# Interface changes in a minibinder against an archaeal Mut7-C RNase domain-containing protein

The target is a Mut7-C RNase domain-containing protein from Archaea, possibly a single domain of it.

Target sequence: MAELKVQGSGGYVIADLTDEQAKKADLGVGKLFLAPIGKIETEKMLKHYCNNCETEFDNPPKIQLEESPNEEVADNLILIERGQYVCEKCSGVIGEYRKFQKKGEVGSARPSG

Starting binder, 74 residues: NSEEFRAMMKEVAAKAKTFEQAAIGASMVMFFFDEMKRAVEKAKSEKERERKRREILNLARIEMRRLIKRIENQ

In silico complex, binder last:
């Protein structure tokens, strides 16, 4: 397990990813993305960089639940949770996470993403 | 440019062979939309906003095309 730099829409985190998460994050373009890998727990994140502060912090970002919409965003794809990793200094968004479930499986303990 | 991102979402859903592929694709469409919103919000002129919108939309098209190709090769 290695410390991996994972890009968000407003910064990055340095995190210990599982093999499954690293596979999802790697789209073959030379960087890893937060968007496809679901929620990373605070204890797995080591550092974060905020684009707004232009600063790297030697601790996890804050995690904030934004909403649990249970919204079908595409055929059979239900967005069940959305949250943000936010800068500890300015509260700017570092990145987002999303959890999905299949239509008809909402309420399962094991959502994908 | 919400219309363009909705079109990308529909294409990803149509091309995905598994639920996991659909979730990954949807997440990336939403990532590019979020990135555009932030870049547009930080722009200081209408000329800069339009430049950023075009740049990020073009990048999104390129990266989503690559993702769809990888889905098709699996």
């Amino acid at each position: 397990m290695a410390e991996l730099k994972v890009q968000g829409s407003g910064g990055y985190v340095i995190a210990d990813l599982t093999d499954e998460q690293a596979k999802k994050a790697d789209l073959g373009v030379g960087k890893l993305f937060l968007a496809p890998i679901g929620k990373i727990e605070t204890e797995k994140m080591l550092k974060h960089y905020c684009n707004n502060c232009e600063t790297e912090f030697d601790n996890p970002p804050k995690i904030q639940l934004e909403e649990s919409p249970n919204e079908e965003v595409a055929d059979n794809l239900i967005l069940i949770e959305r949250g943000q990793y936010v800068c500890e200094k300015c509260s700017g968004v570092i990145g987002e996470y999303r959890k999905f479930q299949k239509k008809g499986e909402v309420g399962s303990a094991r959502p994908s993403g | 440019n919400s219309e363009e991102f909705r079109a990308m979402m529909k294409e990803v859903a149509a091309k995905a062979k598994t639920f996991e592929q659909a979730a990954i694709g949807a997440s990336m469409v939403m990532f590019f939309f979020d990135e555009m919103k932030r870049a547009v919000e930080k722009a200081k002129s209408e000329k800069e906003r339009e430049r950023k919108r075009r740049e990020i939309l073009n990048l999104a098209r390129i990266e989503m095309r690559r993702l769809i190709k990888r889905i098709e090769n699996q």

The site combines a hydrophobic strand surface (target V73, L77 and F100), neighbouring loops, and the charged target residues K24, E96 and R98. The binder meets it mainly through helix 2, flanked by helices 1 and 3.

All structures and shifts in binding described here are computed predictions, unconfirmed by measurement. Each candidate is made from, and compared with, the baseline, meaning the best design so far. Residues belong to the binder unless labelled as the target's.

## 1. F19->I, E20->L and E63->N

In helix 2, F19 lies against target L77, F100, Q101, K102 and S112, and E20 forms a salt bridge with target K24. E63, in helix 3, grazes target V29. The candidate ranks far worse and cannot be placed reliably on the target. Losing the ring or the bridge may be responsible, but the changes cannot be separated.

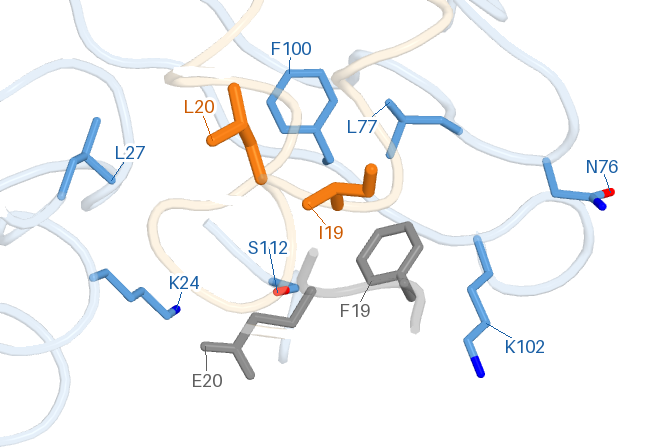
F19->I and E20->L are overlaid on the baseline pose near target K24, L77 and F100, with old side chains gray, new ones orange and target residues blue. Here and below, any dashes link polar atoms that lie close in one sampled model; a bond that most other predictions lack is treated as absent in the text.

## 2. R66->L

R66, in helix 3, makes only glancing contact with target V29. Leucine here is predicted to destabilize the complex. It touches that valine just as lightly, so the contacts do not explain the result.

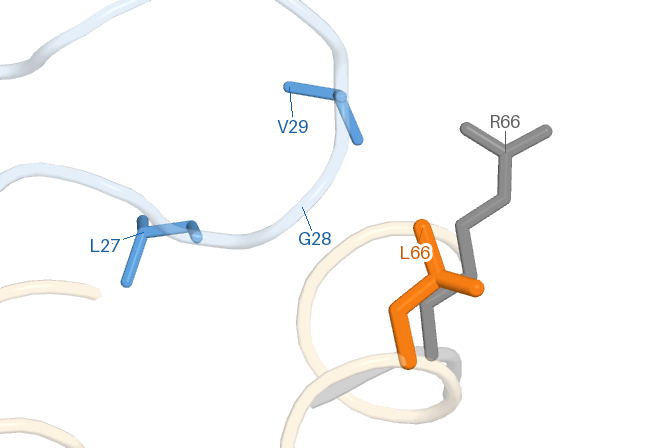
R66->L is shown beside target L27, G28 and V29.

## 3. A26->L

A26, in helix 2, rests against target F100. The leucine candidate ranks worse. No dependable bound arrangement emerges, which suggests that the space beside the target ring suits a methyl group better than a larger side chain.

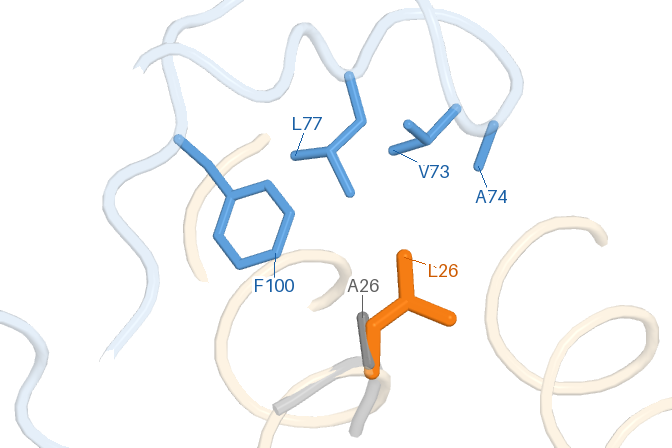
A26->L is shown with target V73, A74, L77 and F100.

## 4. F31->H

F31, in helix 2, contacts target G8, S9, F33 and A35. With histidine the design ranks better and becomes the baseline. H31 keeps the same partners, while K42 gains a hydrogen bond to the backbone of target N51 and E63 settles against target V29. A smaller, more polar ring may suit the backbone and hydroxyl groups around target G8 and S9.

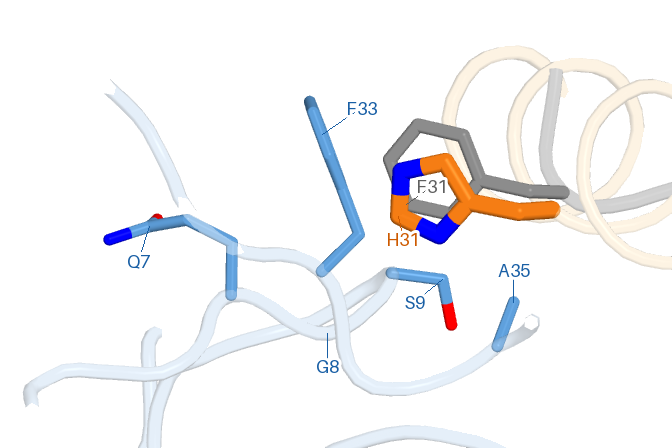
F31->H appears among target G8, S9, F33 and A35.

## 5. M9->R

M9, in helix 1, only brushes target V73 in this baseline. Arginine leaves the ranking about the same and is not kept. Its contact is equally faint, so probably neither long, flexible side chain contributes much.

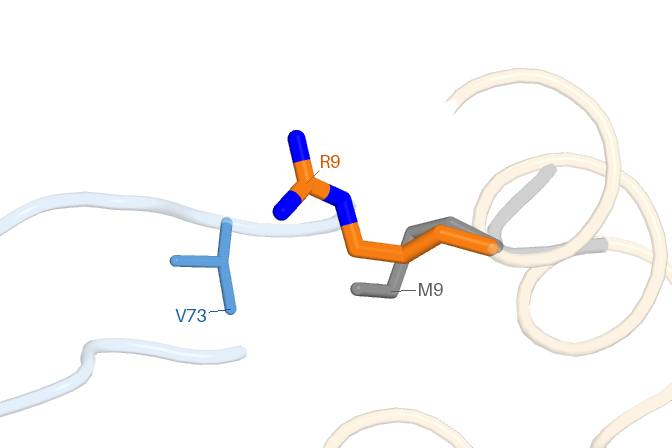
M9->R is shown next to target V73.

## 6. H31->Q

Glutamine replaces the histidine lying against target G8, S9, F33 and A35. This candidate ranks worse. Q31 retains target S9 and A35 but loses the other partners, suggesting that polarity alone is insufficient and that a flat ring helps cover this surface.

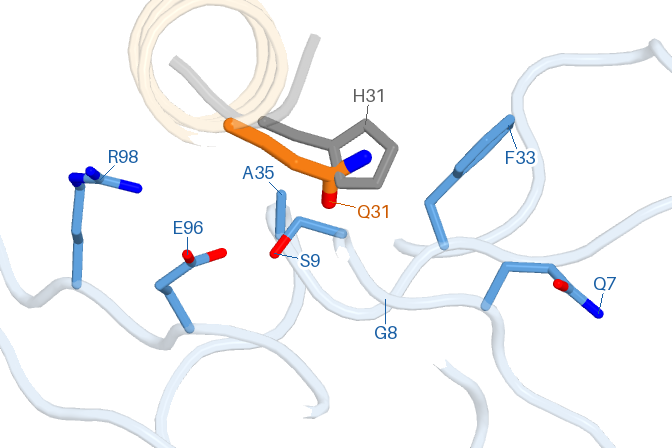
H31->Q is drawn with target G8, S9, F33 and A35.

## 7. A13->G, D34->Q and R66->S

A13, in helix 1, skims target A74. D34, in helix 2, forms a salt bridge with target R98 while lying against the like-charged target E96. R66 now contacts target V29 and hydrogen-bonds to the backbone of target G28. Together, the changes are predicted to destabilize the complex greatly.

G13 has no persistent contact, Q34 stays beside target E96 without the bridge, and S66 bonds to the backbone of target L27. The lost charge pair is a plausible cause, although glycine may also loosen helix 1.

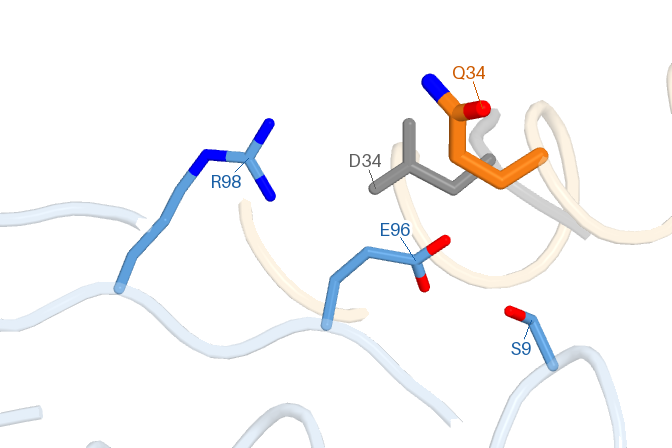
D34->Q is shown with target S9, E96 and R98.

## 8. M9->I

Isoleucine replaces the methionine that scarcely reaches target V73. The change is predicted to stabilize the complex and is carried forward. I9 sits against that valine, and D34 gains a salt bridge with target R82, although E63 and R66 ease away from target V29. A compact, beta-branched side chain probably offers a steadier hydrophobic surface than methionine or arginine.

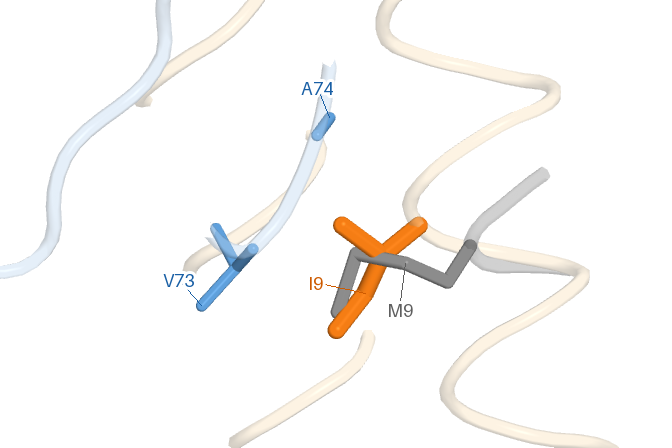
M9->I appears beside target V73 and A74.

## 9. L67->Y

L67, in helix 3, lightly touches target L27. The ranking is essentially unchanged with tyrosine, so leucine stays. Y67 makes fuller contact with the same residue, but extra contact at this flank appears to bring no net benefit.

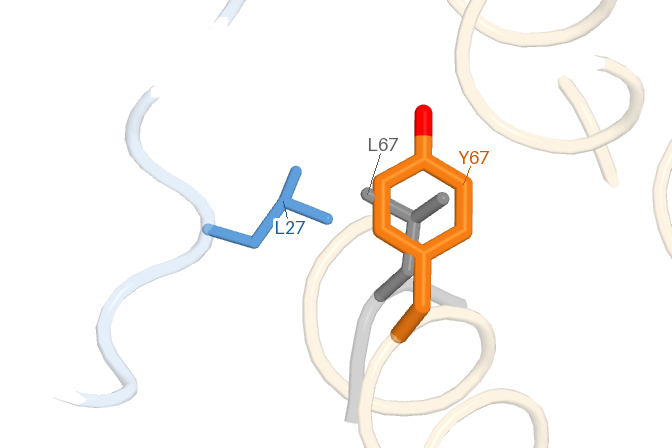
L67->Y is drawn next to target L27.

## 10. E20->D, M30->Q and E35->K

All three positions lie in helix 2. E20 pairs with target K24, M30 contacts target V73, R98 and F100, and E35 grazes target S9. The combination ranks worse. D20 has no lasting contact, Q30 keeps only target R98, and K35 remains marginal at target S9. The shorter acid and the loss of methionine's hydrophobic packing could each contribute.

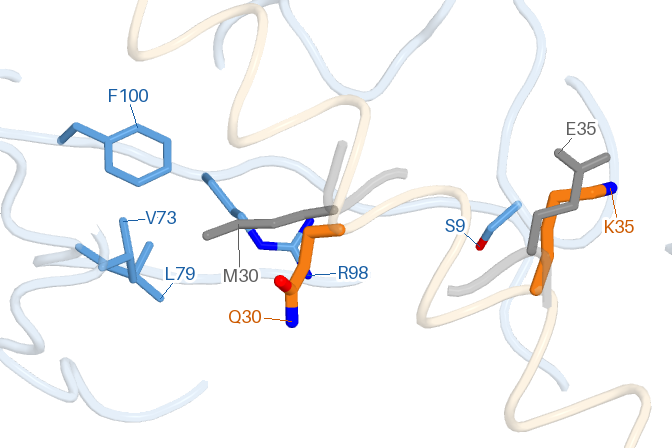
M30->Q and E35->K are shown with target S9, V73, R98 and F100.

## 11. I9->V, F33->M and E35->K

I9 rests on target V73. In helix 2, the binder's F33 has no persistent target partner, and E35 just reaches target S9. This candidate ranks better, and all three changes enter the baseline.

V9 holds target V73, M33 brushes target R98, and K35 lies against target S9. Nearby, I24, S27 and H31 gain contacts with target L27, L34 and L32, respectively. Helix 2 may be seated more favorably, but no single change can take the credit.

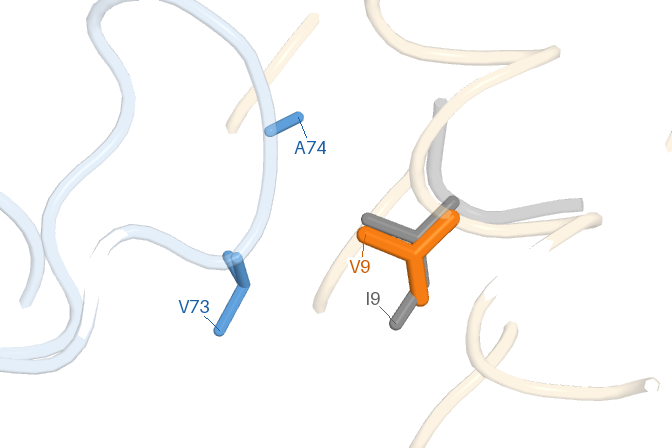
I9->V is shown beside target V73 and A74.

## 12. V9->F

Phenylalanine replaces the valine in contact with target V73. The result ranks far worse. F9 finds no stable partner, and neighbouring K10 loses target A74. The ring is probably too bulky for a place that accommodates valine or isoleucine, and less able to bend aside than methionine or arginine.

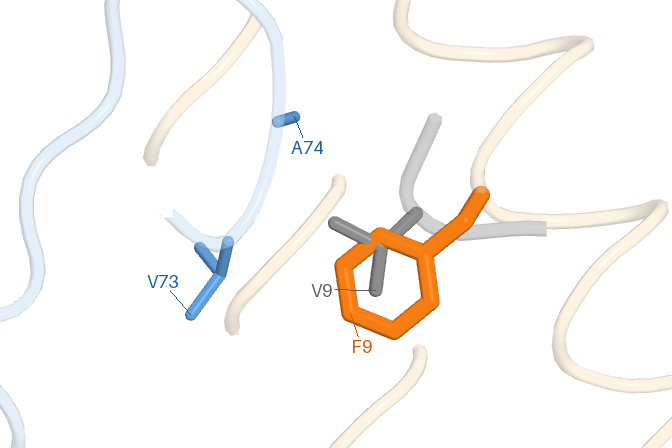
V9->F appears with target V73 and A74.

## 13. F19->K

F19 covers target L77, F100, Q101 and K102. A large destabilization of the complex is predicted with lysine. K19 only skims target N76, K102 and K103, and M30 loses target F100. The change likely sacrifices hydrophobic packing while bringing a positive charge near the target's lysines.

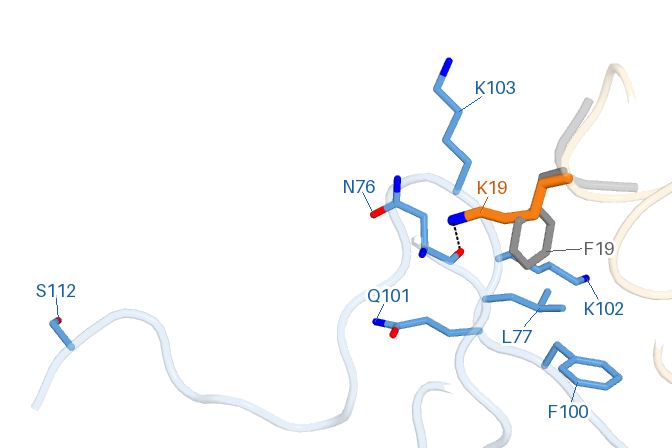
F19->K is drawn among target N76, L77, F100, K102 and K103.

## 14. K35->G

K35 lies against target S9. With glycine, the design ranks worse. That contact fades, and E20 loses its salt bridge with target K24. Glycine's poor helix propensity may matter as much as the missing side chain, so this does not establish a need for lysine itself.

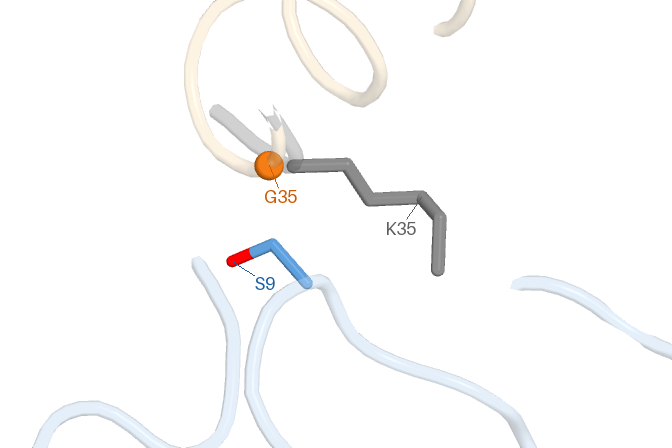
K35->G is shown next to target S9.

## 15. F19->Y

This change adds a hydroxyl to the ring that meets target L77, F100, Q101 and K102. The candidate ranks far worse. Yet Y19 keeps those partners, adds target S112, and hydrogen-bonds to the backbone of target F100 and Q101. These contacts do not explain the drop. Burying the hydroxyl may cost more than its bonds return, or it may displace the helix.

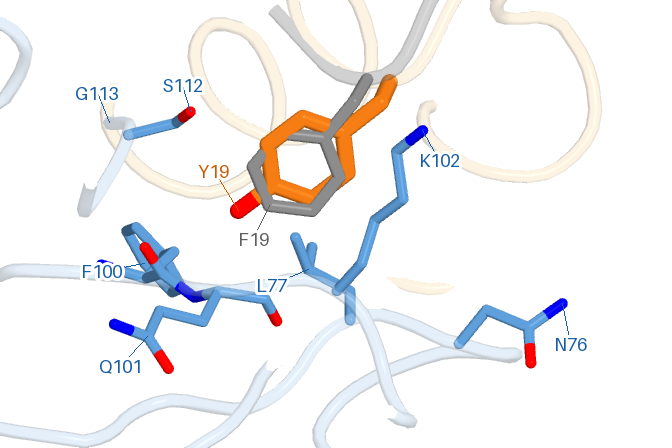
F19->Y appears among target L77, F100, Q101, K102 and S112.

## 16. A22->L

A22, in helix 2, is in faint contact with target L77. The change is predicted to destabilize the complex. L22 engages that residue more fully, but V9 and K10 lose target V73 and A74. The added bulk may wedge helix 1 away from the target.

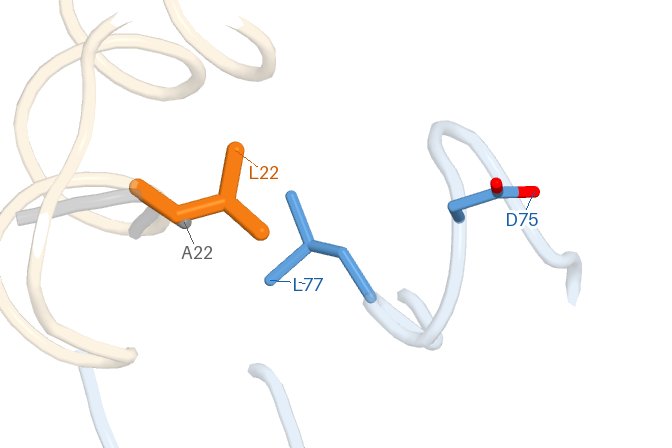
A22->L is drawn beside target D75 and L77.

## 17. D34->N

D34 sits against target E96 and pairs with target R98. Its neutral counterpart, asparagine, ranks far worse. N34 hydrogen-bonds to target E96, but the salt bridge is gone. Since the two side chains are similar in size, the attraction to target R98 appears to outweigh any repulsion from the nearby acid.

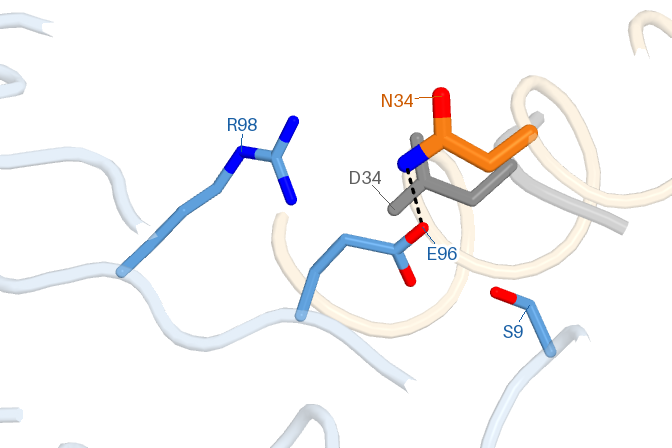
D34->N is shown with target S9, E96 and R98.

## 18. S27->M

S27, in helix 2, nestles against target L34 and A35 and hydrogen-bonds to the latter's backbone. Methionine is predicted to destabilize the complex severely. M27 reaches target A35, P36 and F100 but lacks the hydrogen bond. This close approach probably calls for a small polar side chain.

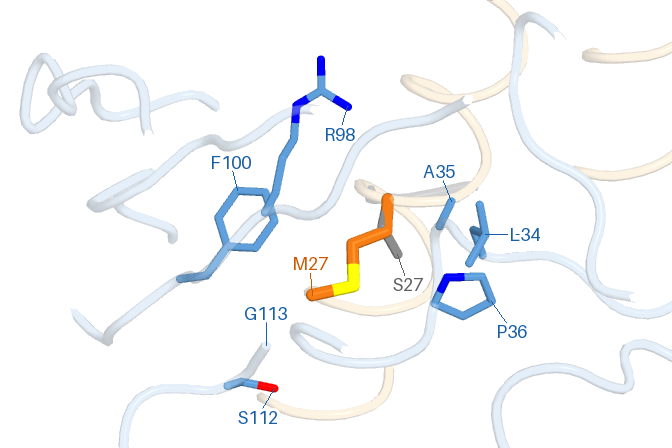
S27->M appears with target L34, A35, P36 and F100.

## The final design and what the target favors

The best design overall is candidate 11, which ranks far better than the start and has a confidently predicted interface. It differs from the start by M9->V, F31->H, F33->M and E35->K.

Final binder: NSEEFRAMVKEVAAKAKTFEQAAIGASMVMHFMDKMKRAVEKAKSEKERERKRREILNLARIEMRRLIKRIENQ

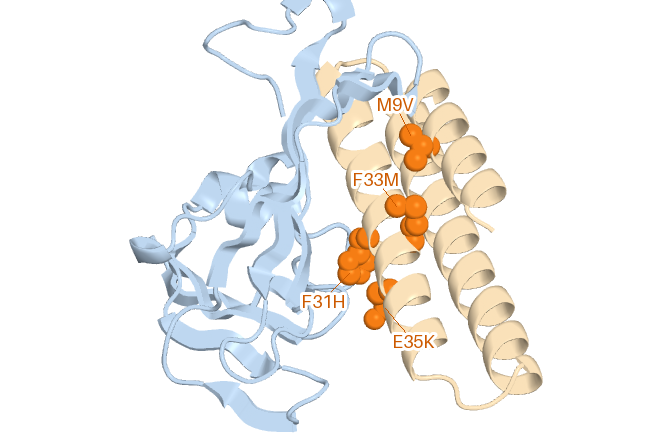
The whole final complex is shown with the target pale blue, the binder pale orange and the side chains that differ from the start as orange spheres.

The predictions favor an interface carried by a closely seated helix 2. They prefer phenylalanine at position 19 against target L77 and F100, serine at 27 bonded to the backbone of target A35, and aspartate at 34 paired with target R98. Alanine suits positions 22 and 26, and histidine's polar ring suits 31. On helix 1, position 9 does best with a compact, branched hydrophobic residue against target V73.

Glutamate at 20, reaching target K24, and methionine at 30, spanning target V73 and F100, also appear worth keeping, though the evidence comes only from combined changes. R38 pairs with target E96 and R70 bonds to the backbone of target L27, but neither is varied.

The predictions disfavor added bulk at 22, 26 and 27, phenylalanine at 9, a hydroxyl or positive charge at 19, a neutral amide at 34, glycine at 35 and leucine at 66. Additional contact alone is a poor guide on this target, where the models favor side chains that fit the available space and preserve the key polar pairings.